# Side-chain changes in an antibody Fv directed at a Campylobacterales monooxygenase

The site on this antibiotic biosynthesis monooxygenase from Campylobacterales posed a problem of mixed chemistry. Acidic, basic, polar and hydrophobic groups lay close together across helix, loop and strand, and an antibody Fv had to accommodate them all.

Target sequence: MSIKVVLNLNVESSLKKEFLLFLDENLPNVRSFNGCKHIKVYFNEDSLTMAIDEFWENKEKHQQYIEFIKQNGLMQKLQSYLSKDLELSYFDILDI

Starting Fv: VH: EVQLVESGGGLIQPGGSLRLSCAASGLDFSISALSWVRQAPGKGLEWVSVINNGGNTYYADSVKGRFTISRDNSKNTLYLQMNSLRAEDTAVYYCARERILSLSWGQGTLVTVSS VL: DIQMTQSPSSLSASVGDRVTITCQASQDIDDDLNWYQQKPGKAPKLLIYDSDTLGTGVPSRFSGSGSGTDFTFTISSLQPEDIATYYCQQQFTARLTFGQGTRLEIK

Computed backbone of the complex, before any changes:
């Protein structure tokens, strides 16, 4: 069963431009990662907060992606653009 | 500036094999998602395949089982191995770098499959 | 796979005319729809991304709208240099797909 994954990010104001370039290069990799179904990014310019909204086949596939980016250093680089640690949440999809 | 240069196209008989190359510069190749898109003469654009930085691959149904996408990060080069070629594979083949908002395209290389 | 259906397949219009091209997706793709212009012998050029956002350096006579399954591309006042084939393309999934194209000619 598909699951919803939401990342909530607080973008460091001095690094906003560099962060958007990083996402521009890297999000196509997430969209094509084994088990990813869809990814969409939402950004609030006033608060510099971002939501990354994802659908995955299951939690295990998403955890494999997380381990991949921890091992290759992309998680550390992603965190380097943020003013706080990112927040990651998993949700079951309800038919309502 | 991003540059993508395709090579390896040519004339081949049906059933033959051909390998296309795409040399990339001006980008961080090792973290880029890369695609092949083709266009038969006088026809529309058809996505062929994608490979991401983790080696995940996807193929159009029309080429699955016959074509293999691969990359060599040490050479900044994307490949498309095309086996069991058919007349309908005749096209200009474009290399593309995927971005959130769009594709960045090469100039293409012509593959002609005929007797 | 997500199928993209463009209409019309071809059209002729005069300089100064308003031109409209439509694209329909076989499923909801949010606003993850791009429009490309391709001139003969050239690689496609991005005009519109995310359904309605103008690409860098693209003239303001080009515009797009829509979300979900139904999308529209508009040239507000056709210019001679706009002779091209136009493609919609979804970027909702990793298996990208294109519309079949709309060939635009000047009368």
């Amino acid at each position: 069963m598909s699951i919803k994954v939401v990342l909530n990010l607080n973008v460091e104001s001095s690094l906003k431009k560099e962060f958007l370039l990083f996402l521009d290069e890297n999000l196509p990799n997430v969209r094509s990662f084994n088990g990813c179904k869809h990814i969409k990014v939402y950004f609030n310019e006033d608060s510099l907060t971002m939501a990354i909204d994802e659908f995955w086949e299951n939690k295990e596939k998403h955890q494999q992606y997380i381990e991949f980016i921890k091992q290759n250093g992309l998680m550390q680089k992603l965190q380097s653009y943020l003013s706080k640690d990112l927040e990651l949440s998993y949700f079951d999809i309800l038919d309502i | 500036e991003v540059q993508l240069v395709e090579s390896g196209g040519g004339l081949i008989q049906p059933g033959g094999s051909l390998r296309l190359s795409c040399a990339a510069s001006g980008l961080d190749f090792s973290i880029s998602a890369l695609s092949w898109v083709r266009q038969a003469p006088g026809k529309g654009l058809e996505w062929v395949s994608v490979i991401n930085n983790g080696g995940n691959t996807y193929y159009a149904d029309s080429v699955k089982g016959r074509f293999t996408i691969s990359r060599d990060n040490s050479k900044n080069t994307l490949y498309l191995q095309m086996n069991s070629l058919r007349a309908e594979d005749t096209a200009v083949y474009y290399c593309a770098r995927e971005r959130i908002l769009s594709l960045s395209w090469g100039q293409g290389t012509l593959v002609t499959v005929s007797s | 796979d997500i199928q993209m259906t463009q209409s019309p397949s071809s059209l002729s219009a005069s300089v100064g005319d308003r031109v409209t091209i439509t694209c329909q997706a076989s499923q909801d793709i949010d606003d993850d729809l791009n429009w490309y212009q391709q001139k003969p012998g050239k690689a496609p050029k991005l005009l519109i991304y995310d359904s309605d956002t103008l690409g860098t350096g693209v003239p303001s006579r080009f515009s797009g709208s829509g979300s979900g399954t139904d999308f529209t591309f508009t040239i507000s006042s056709l210019q001679p240099e706009d002779i091209a084939t136009y493609y919609c393309q979804q970027q909702f999934t990793a298996r990208l797909t294109f519309g079949q194209g709309t060939r635009l000619e000047i009368k």

All structures and binding effects were computed, and none was measured. Numbering ran sequentially along each chain, without an antibody scheme. Antibody residues are labelled heavy or light, and unlabelled residues belong to the target. Each mutant was built on and compared with the reference, the best design up to that point.

## Heavy Leu101Lys

Heavy Leu101, in CDR-H3, only grazed target Asp24. Judged against the starting design, lysine conferred improved predicted binding and was carried forward. The heavy Ile100 backbone gained a hydrogen bond to Arg31, but the lysine itself lay near the like-charged Lys40, so its own contacts did not explain the gain.

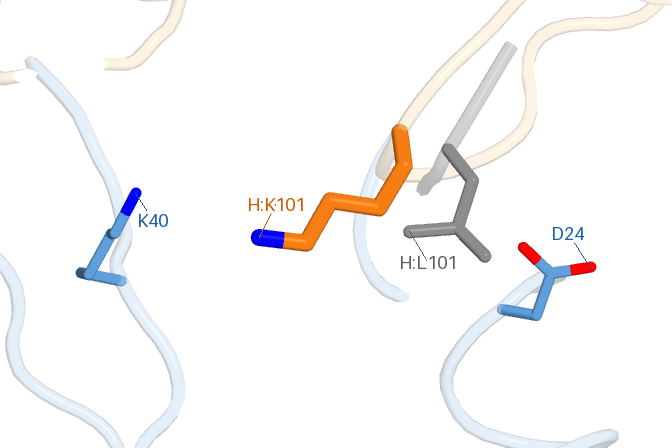
Heavy Leu101Lys beside target Asp24 and Lys40, with the old side chain gray, the new one orange and target residues blue. In every panel, a dashed line is a polar contact in that particular model; a bond that most other predictions lack is treated as absent in the text.

## Light Asp32Leu

Light Asp32, in CDR-L1, formed a salt bridge with target Lys40. In the leucine variant, predicted recognition was better, and this mutant became the reference. Leucine only brushed Ile39, light Asp30 now packed against Lys40, and the recently gained bond to Arg31 disappeared. The salt bridge was perhaps dispensable because light Asp31 still paired with Lys40.

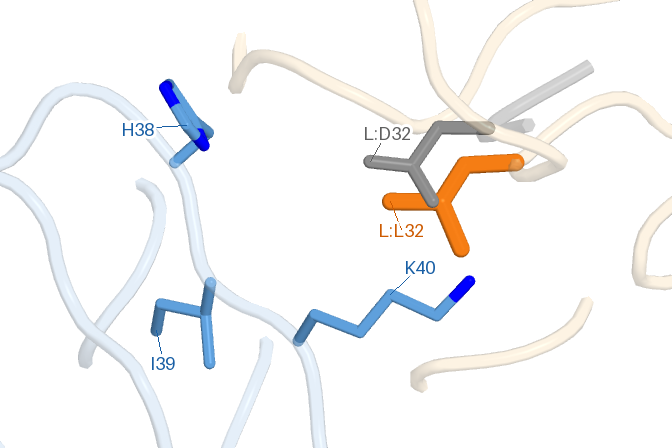
Light Asp32Leu with target His38, Ile39 and Lys40.

## Heavy Tyr58Thr and Arg97Ser

Heavy Tyr58 (CDR-H2) packed against target Ser32 and hydrogen-bonded to the Phe33 backbone, while heavy Arg97 (CDR-H3) paired with Glu25. Upon both changes, the complex was predicted to form far less readily. Neither shorter side chain held a steady target contact, and heavy Asn52 lost its bonds to Ser32. Lost reach was a plausible cause at either position.

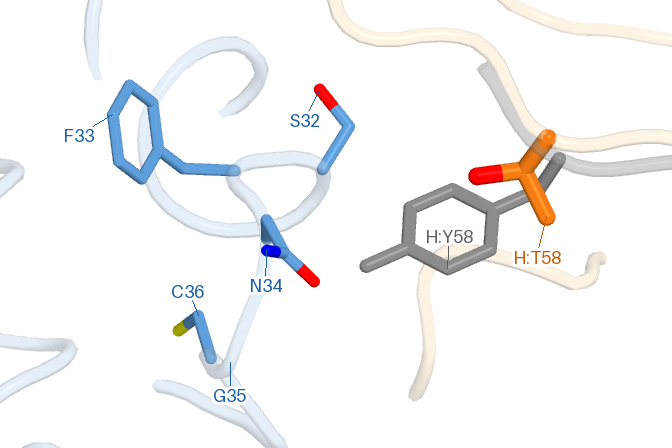
Heavy Tyr58Thr with target Ser32 to Cys36.

## Light Thr93Asn

Light Thr93, in CDR-L3, lay at the fringe of target Arg31 and Lys37. The asparagine variant, modelled in complex, was seemingly no different as a binder and was not retained. Its contacts were equally marginal, suggesting a peripheral position.

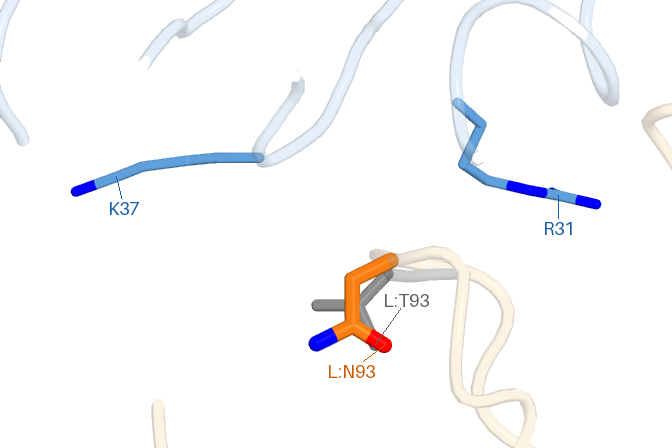
Light Thr93Asn with target Arg31 and Lys37.

## Heavy Arg99Asn

Heavy Arg99, in CDR-H3, packed against target Asp24 and formed a salt bridge with it. Relative to the reference, asparagine conferred diminished predicted binding. It still packed there and made a hydrogen bond, but a neutral amide apparently could not replace the charge pair.

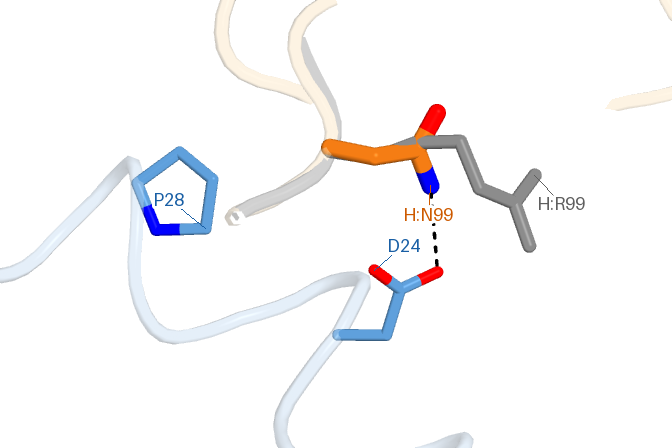
Heavy Arg99Asn with target Asp24 and Pro28.

## Heavy Asn52Leu and Asn56His

In CDR-H2, heavy Asn52 hydrogen-bonded to target Asn29 and Ser32, while heavy Asn56 packed against Phe33 and Asn34 and bonded to the Asn34 backbone. In the double mutant, predicted recognition was far poorer. Leucine kept the packing and histidine lay against Phe33 and Phe68, but neither made hydrogen bonds. Their loss probably mattered, although the changes could not be weighed separately.

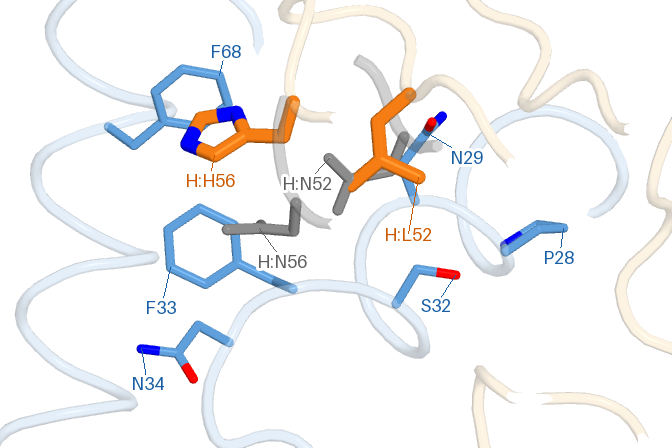
Heavy Asn52Leu and Asn56His with target Asn29, Ser32, Phe33, Asn34 and Phe68.

## Heavy Ser32Thr and Arg97Leu

Heavy Ser32 (CDR-H1) and heavy Arg97 both engaged target Glu25, by a hydrogen bond and a salt bridge respectively. With both replaced, the complex was expected to form less readily. Threonine merely skimmed Asn29, and leucine had no lasting contact. Glu25 thus lost these partners together, a likely cost that could not be assigned to either change.

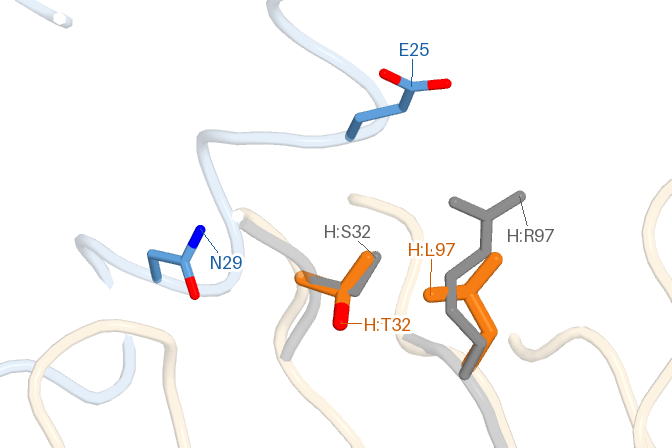
Heavy Ser32Thr and Arg97Leu with target Glu25 and Asn29.

## Heavy Asn53Ser and Asn56Leu

Heavy Asn53, in CDR-H2, packed against target Asn29 and Phe68, while heavy Asn56 held Phe33 and Asn34. The modelled double mutant appeared a much weaker binder. Serine hydrogen-bonded to Asn29 but left Phe68, leucine retained only Phe33, and heavy Asn52 lost its bonds to the target backbone. The pair may have unsettled the loop's polar network.

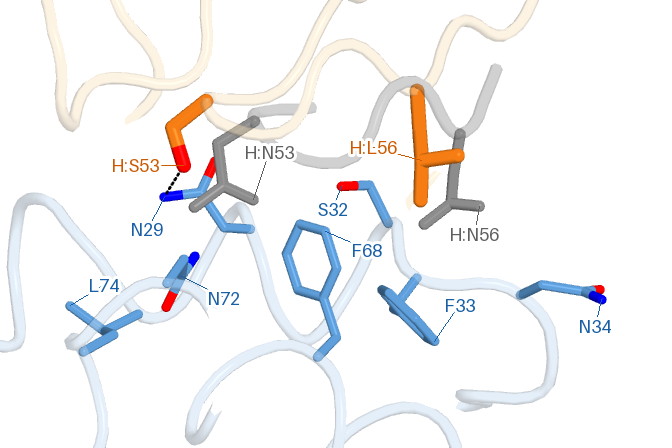
Heavy Asn53Ser and Asn56Leu with target Asn29, Phe33, Asn34 and Phe68.

## Light Leu96Phe

Light Leu96, in CDR-L3, made glancing contact with target Arg31. Compared with the reference, phenylalanine reduced predicted binding. The ring found no stable target contact, and hydrogen bonds elsewhere were both gained and lost, leaving the cause unclear.

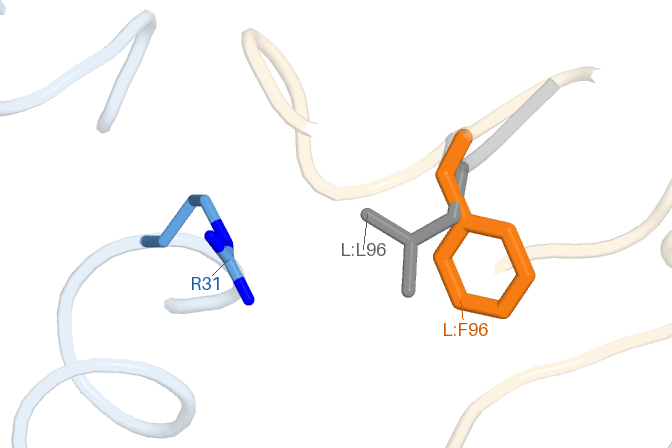
Light Leu96Phe with target Arg31.

## Light Ala94Asp

Light Ala94, in CDR-L3, packed against target Arg31 and Ser32. In the aspartate variant, computed recognition was far poorer. Aspartate occupied the same place without forming a salt bridge to Arg31, so it probably paid for shedding water with little in return.

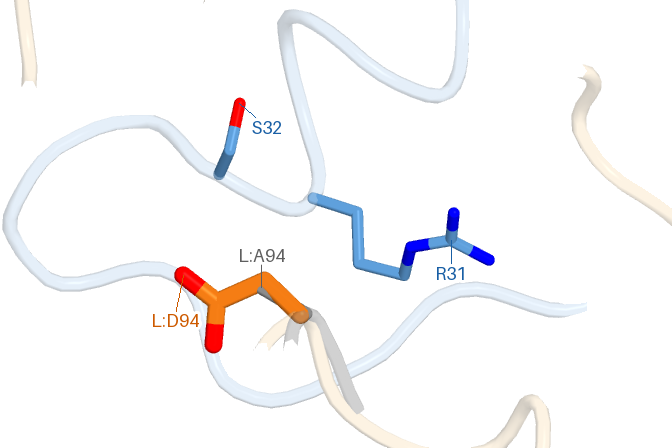
Light Ala94Asp with target Arg31 and Ser32.

## Heavy Asn56Ala

Heavy Asn56, which packed against the target loop and bonded to the Asn34 backbone, was next changed alone. Upon truncation to alanine, the complex was predicted to form far less readily. Alanine lost Phe33 and Asn34 and scarcely reached Ser32, suggesting that the asparagine side chain anchored this part of CDR-H2.

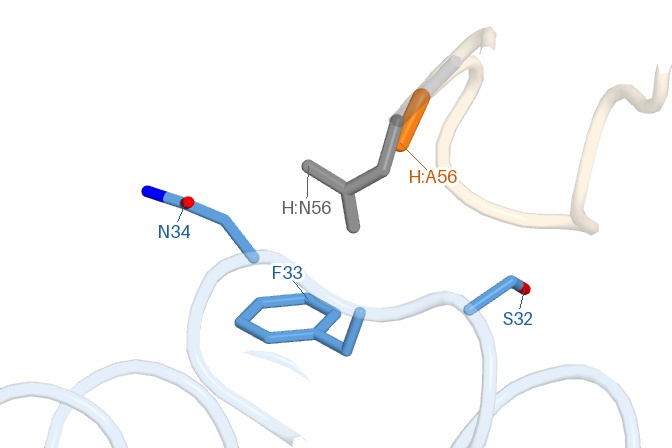
Heavy Asn56Ala with target Ser32, Phe33 and Asn34.

## Heavy Ile100Asn

Heavy Ile100, in CDR-H3, bonded through its backbone to target Asp24 and packed against Asp24, Leu27 and Pro28. The asparagine variant was modelled as a much weaker binder. It kept the backbone bonds but lost Pro28, and it hydrogen-bonded to Arg31, which lost its contacts with heavy Glu98, light Gln91 and light Ala94. The amide seemingly suited this hydrophobic patch poorly and competed for Arg31.

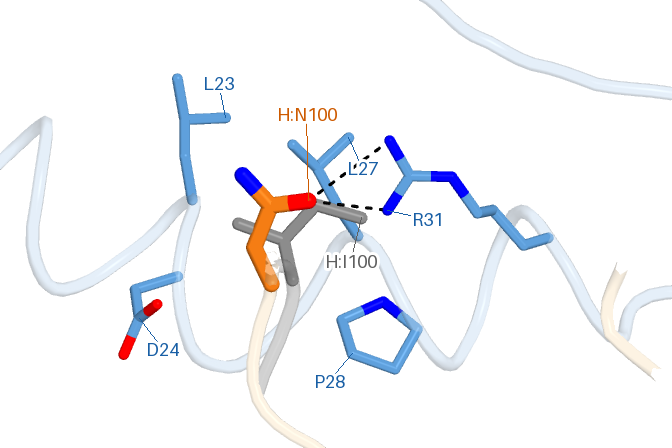
Heavy Ile100Asn with target Asp24, Leu27, Pro28 and Arg31.

## Heavy Asn56Tyr

Heavy Asn56, the partner of target Phe33 and Asn34, was also replaced with tyrosine. Judged against the reference, this conferred diminished predicted binding, though less severely than alanine. Tyrosine packed against both residues but lacked the bond to the Asn34 backbone, as had every replacement here. Packing therefore seemed to supply only part of the asparagine's contribution.

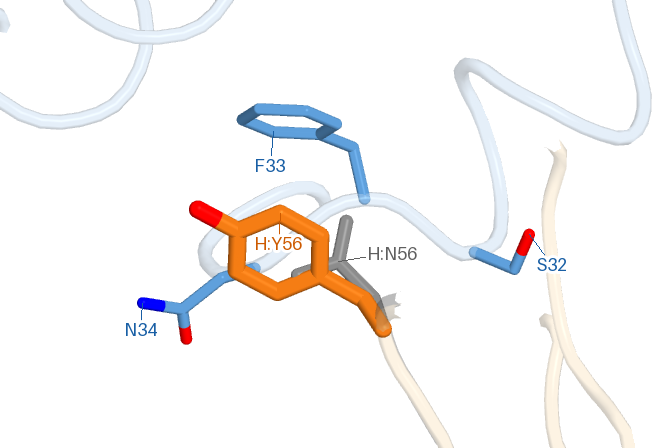
Heavy Asn56Tyr with target Ser32, Phe33 and Asn34.

## Heavy Ile100Trp

Heavy Ile100, lying against target Asp24, Leu27 and Pro28, was changed to tryptophan. Predicted recognition was intact but no better, and isoleucine was kept. The ring extended the packing to Arg31 and Ile39, while heavy Arg99 lost its salt bridge to Asp24. These effects may have cancelled.

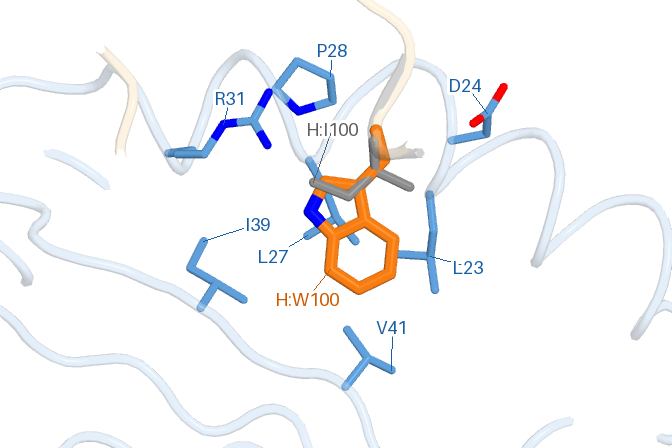
Heavy Ile100Trp with target Asp24, Leu27, Pro28, Arg31 and Ile39.

## Heavy Asn53Ser and light Gln91Glu

Heavy Asn53 packed against target Asn29 and Phe68, and light Gln91 (CDR-L3) bonded through its backbone to Arg31. Upon both changes, the complex was expected to form less readily. Glutamate kept the backbone bond without adding a salt bridge, and serine again gave up packing for a hydrogen bond to Asn29. Either the lost packing or the unpaired charge could have been responsible.

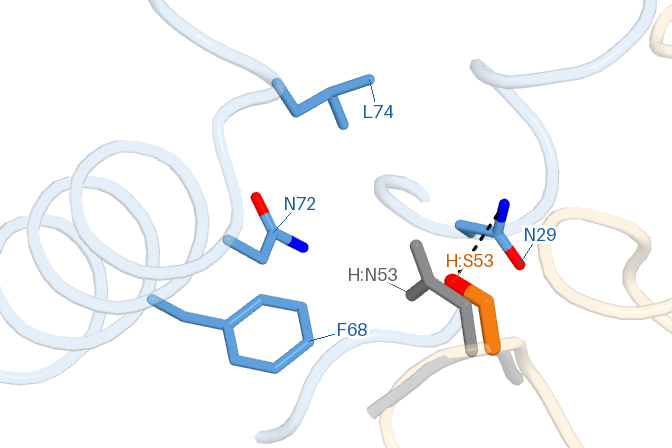
Heavy Asn53Ser with target Asn29, Phe68, Asn72 and Leu74.

## Heavy Gly54Ala and Tyr58His

In CDR-H2, heavy Gly54 hardly reached target Phe68, while heavy Tyr58 packed against Ser32 and bonded to the Phe33 backbone. The double mutant, modelled in complex, was seemingly a stronger binder and became the reference. The alanine methyl packed against Phe33 and Phe68. Histidine stayed against Ser32 and bonded to its backbone, which heavy Asn52 released. Added nonpolar contact with a preserved polar one plausibly explained the gain, but neither change was tested alone.

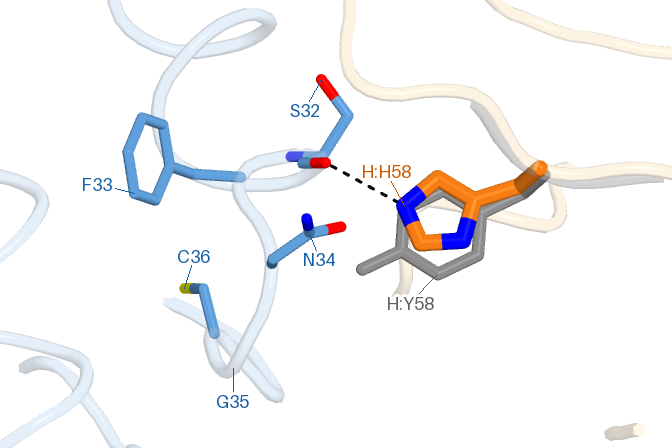
Heavy Tyr58His with target Ser32 to Cys36.

## Light Phe92Tyr

Light Phe92, in CDR-L3, packed against target His38. Against the new reference, tyrosine conferred essentially no change in predicted binding and was not adopted. It kept the packing and added a hydrogen bond to His38, which perhaps only replaced one to water.

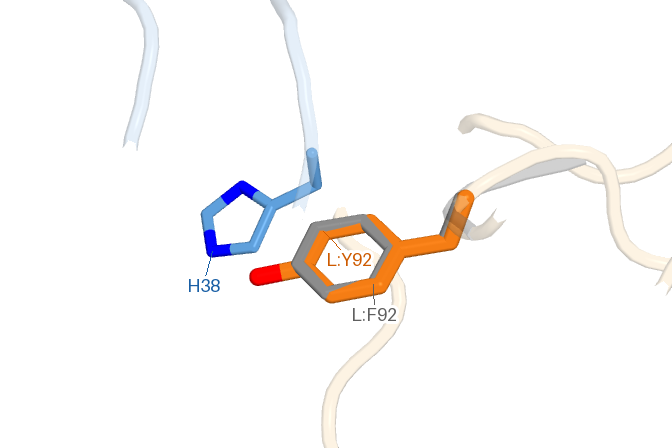
Light Phe92Tyr with target His38.

## Resulting design

The best design carried heavy Gly54Ala, Tyr58His and Leu101Lys with light Asp32Leu. Its predicted binding was far better than that of the starting Fv, and its interface was modelled with confidence.

Final Fv: VH: EVQLVESGGGLIQPGGSLRLSCAASGLDFSISALSWVRQAPGKGLEWVSVINNAGNTHYADSVKGRFTISRDNSKNTLYLQMNSLRAEDTAVYYCARERIKSLSWGQGTLVTVSS VL: DIQMTQSPSSLSASVGDRVTITCQASQDIDDLLNWYQQKPGKAPKLLIYDSDTLGTGVPSRFSGSGSGTDFTFTISSLQPEDIATYYCQQQFTARLTFGQGTRLEIK

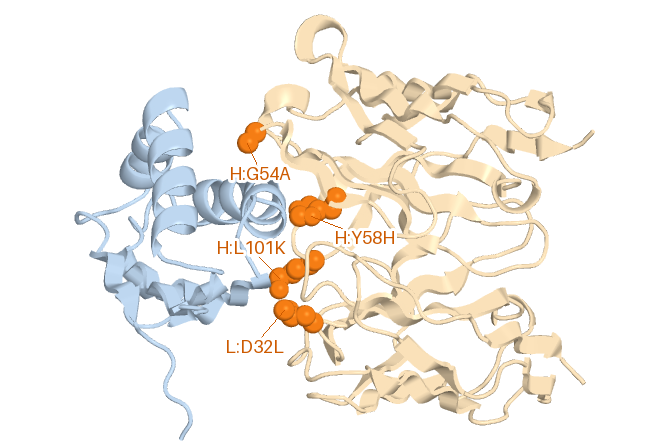
The whole final complex, with the target pale blue, the Fv pale orange and side chains that differ from the start as orange spheres.

## Preferences of the target site

Along the target stretch from Asn29 to Asn34, the predictions favored hydrogen-bonding side chains in CDR-H2. The evidence was clearest for heavy Asn56, while heavy Asn52, Asn53 and His58 were supported only by paired changes. Heavy Ala54, also introduced in a pair, offered a small nonpolar group to Phe33 and Phe68.

On the helix, the predictions favored a positive charge at heavy Arg99 for Asp24 and, less certainly, at heavy Arg97 for Glu25. Leu27 and Pro28 suited a hydrophobic residue at heavy position 100, either isoleucine or tryptophan, with heavy Glu98 left paired to Arg31. Light Phe92 or Tyr92 served equally against His38, and light Asp30 and Asp31 engaged Lys40. Heavy Lys101 and light Leu32 were favored for reasons that remained uncertain.

The predictions disfavored replacing heavy Asn56 or neutralizing heavy Arg99. They also argued against a polar amide at heavy position 100, a carboxylate in place of light Ala94 and an aromatic ring in place of light Leu96.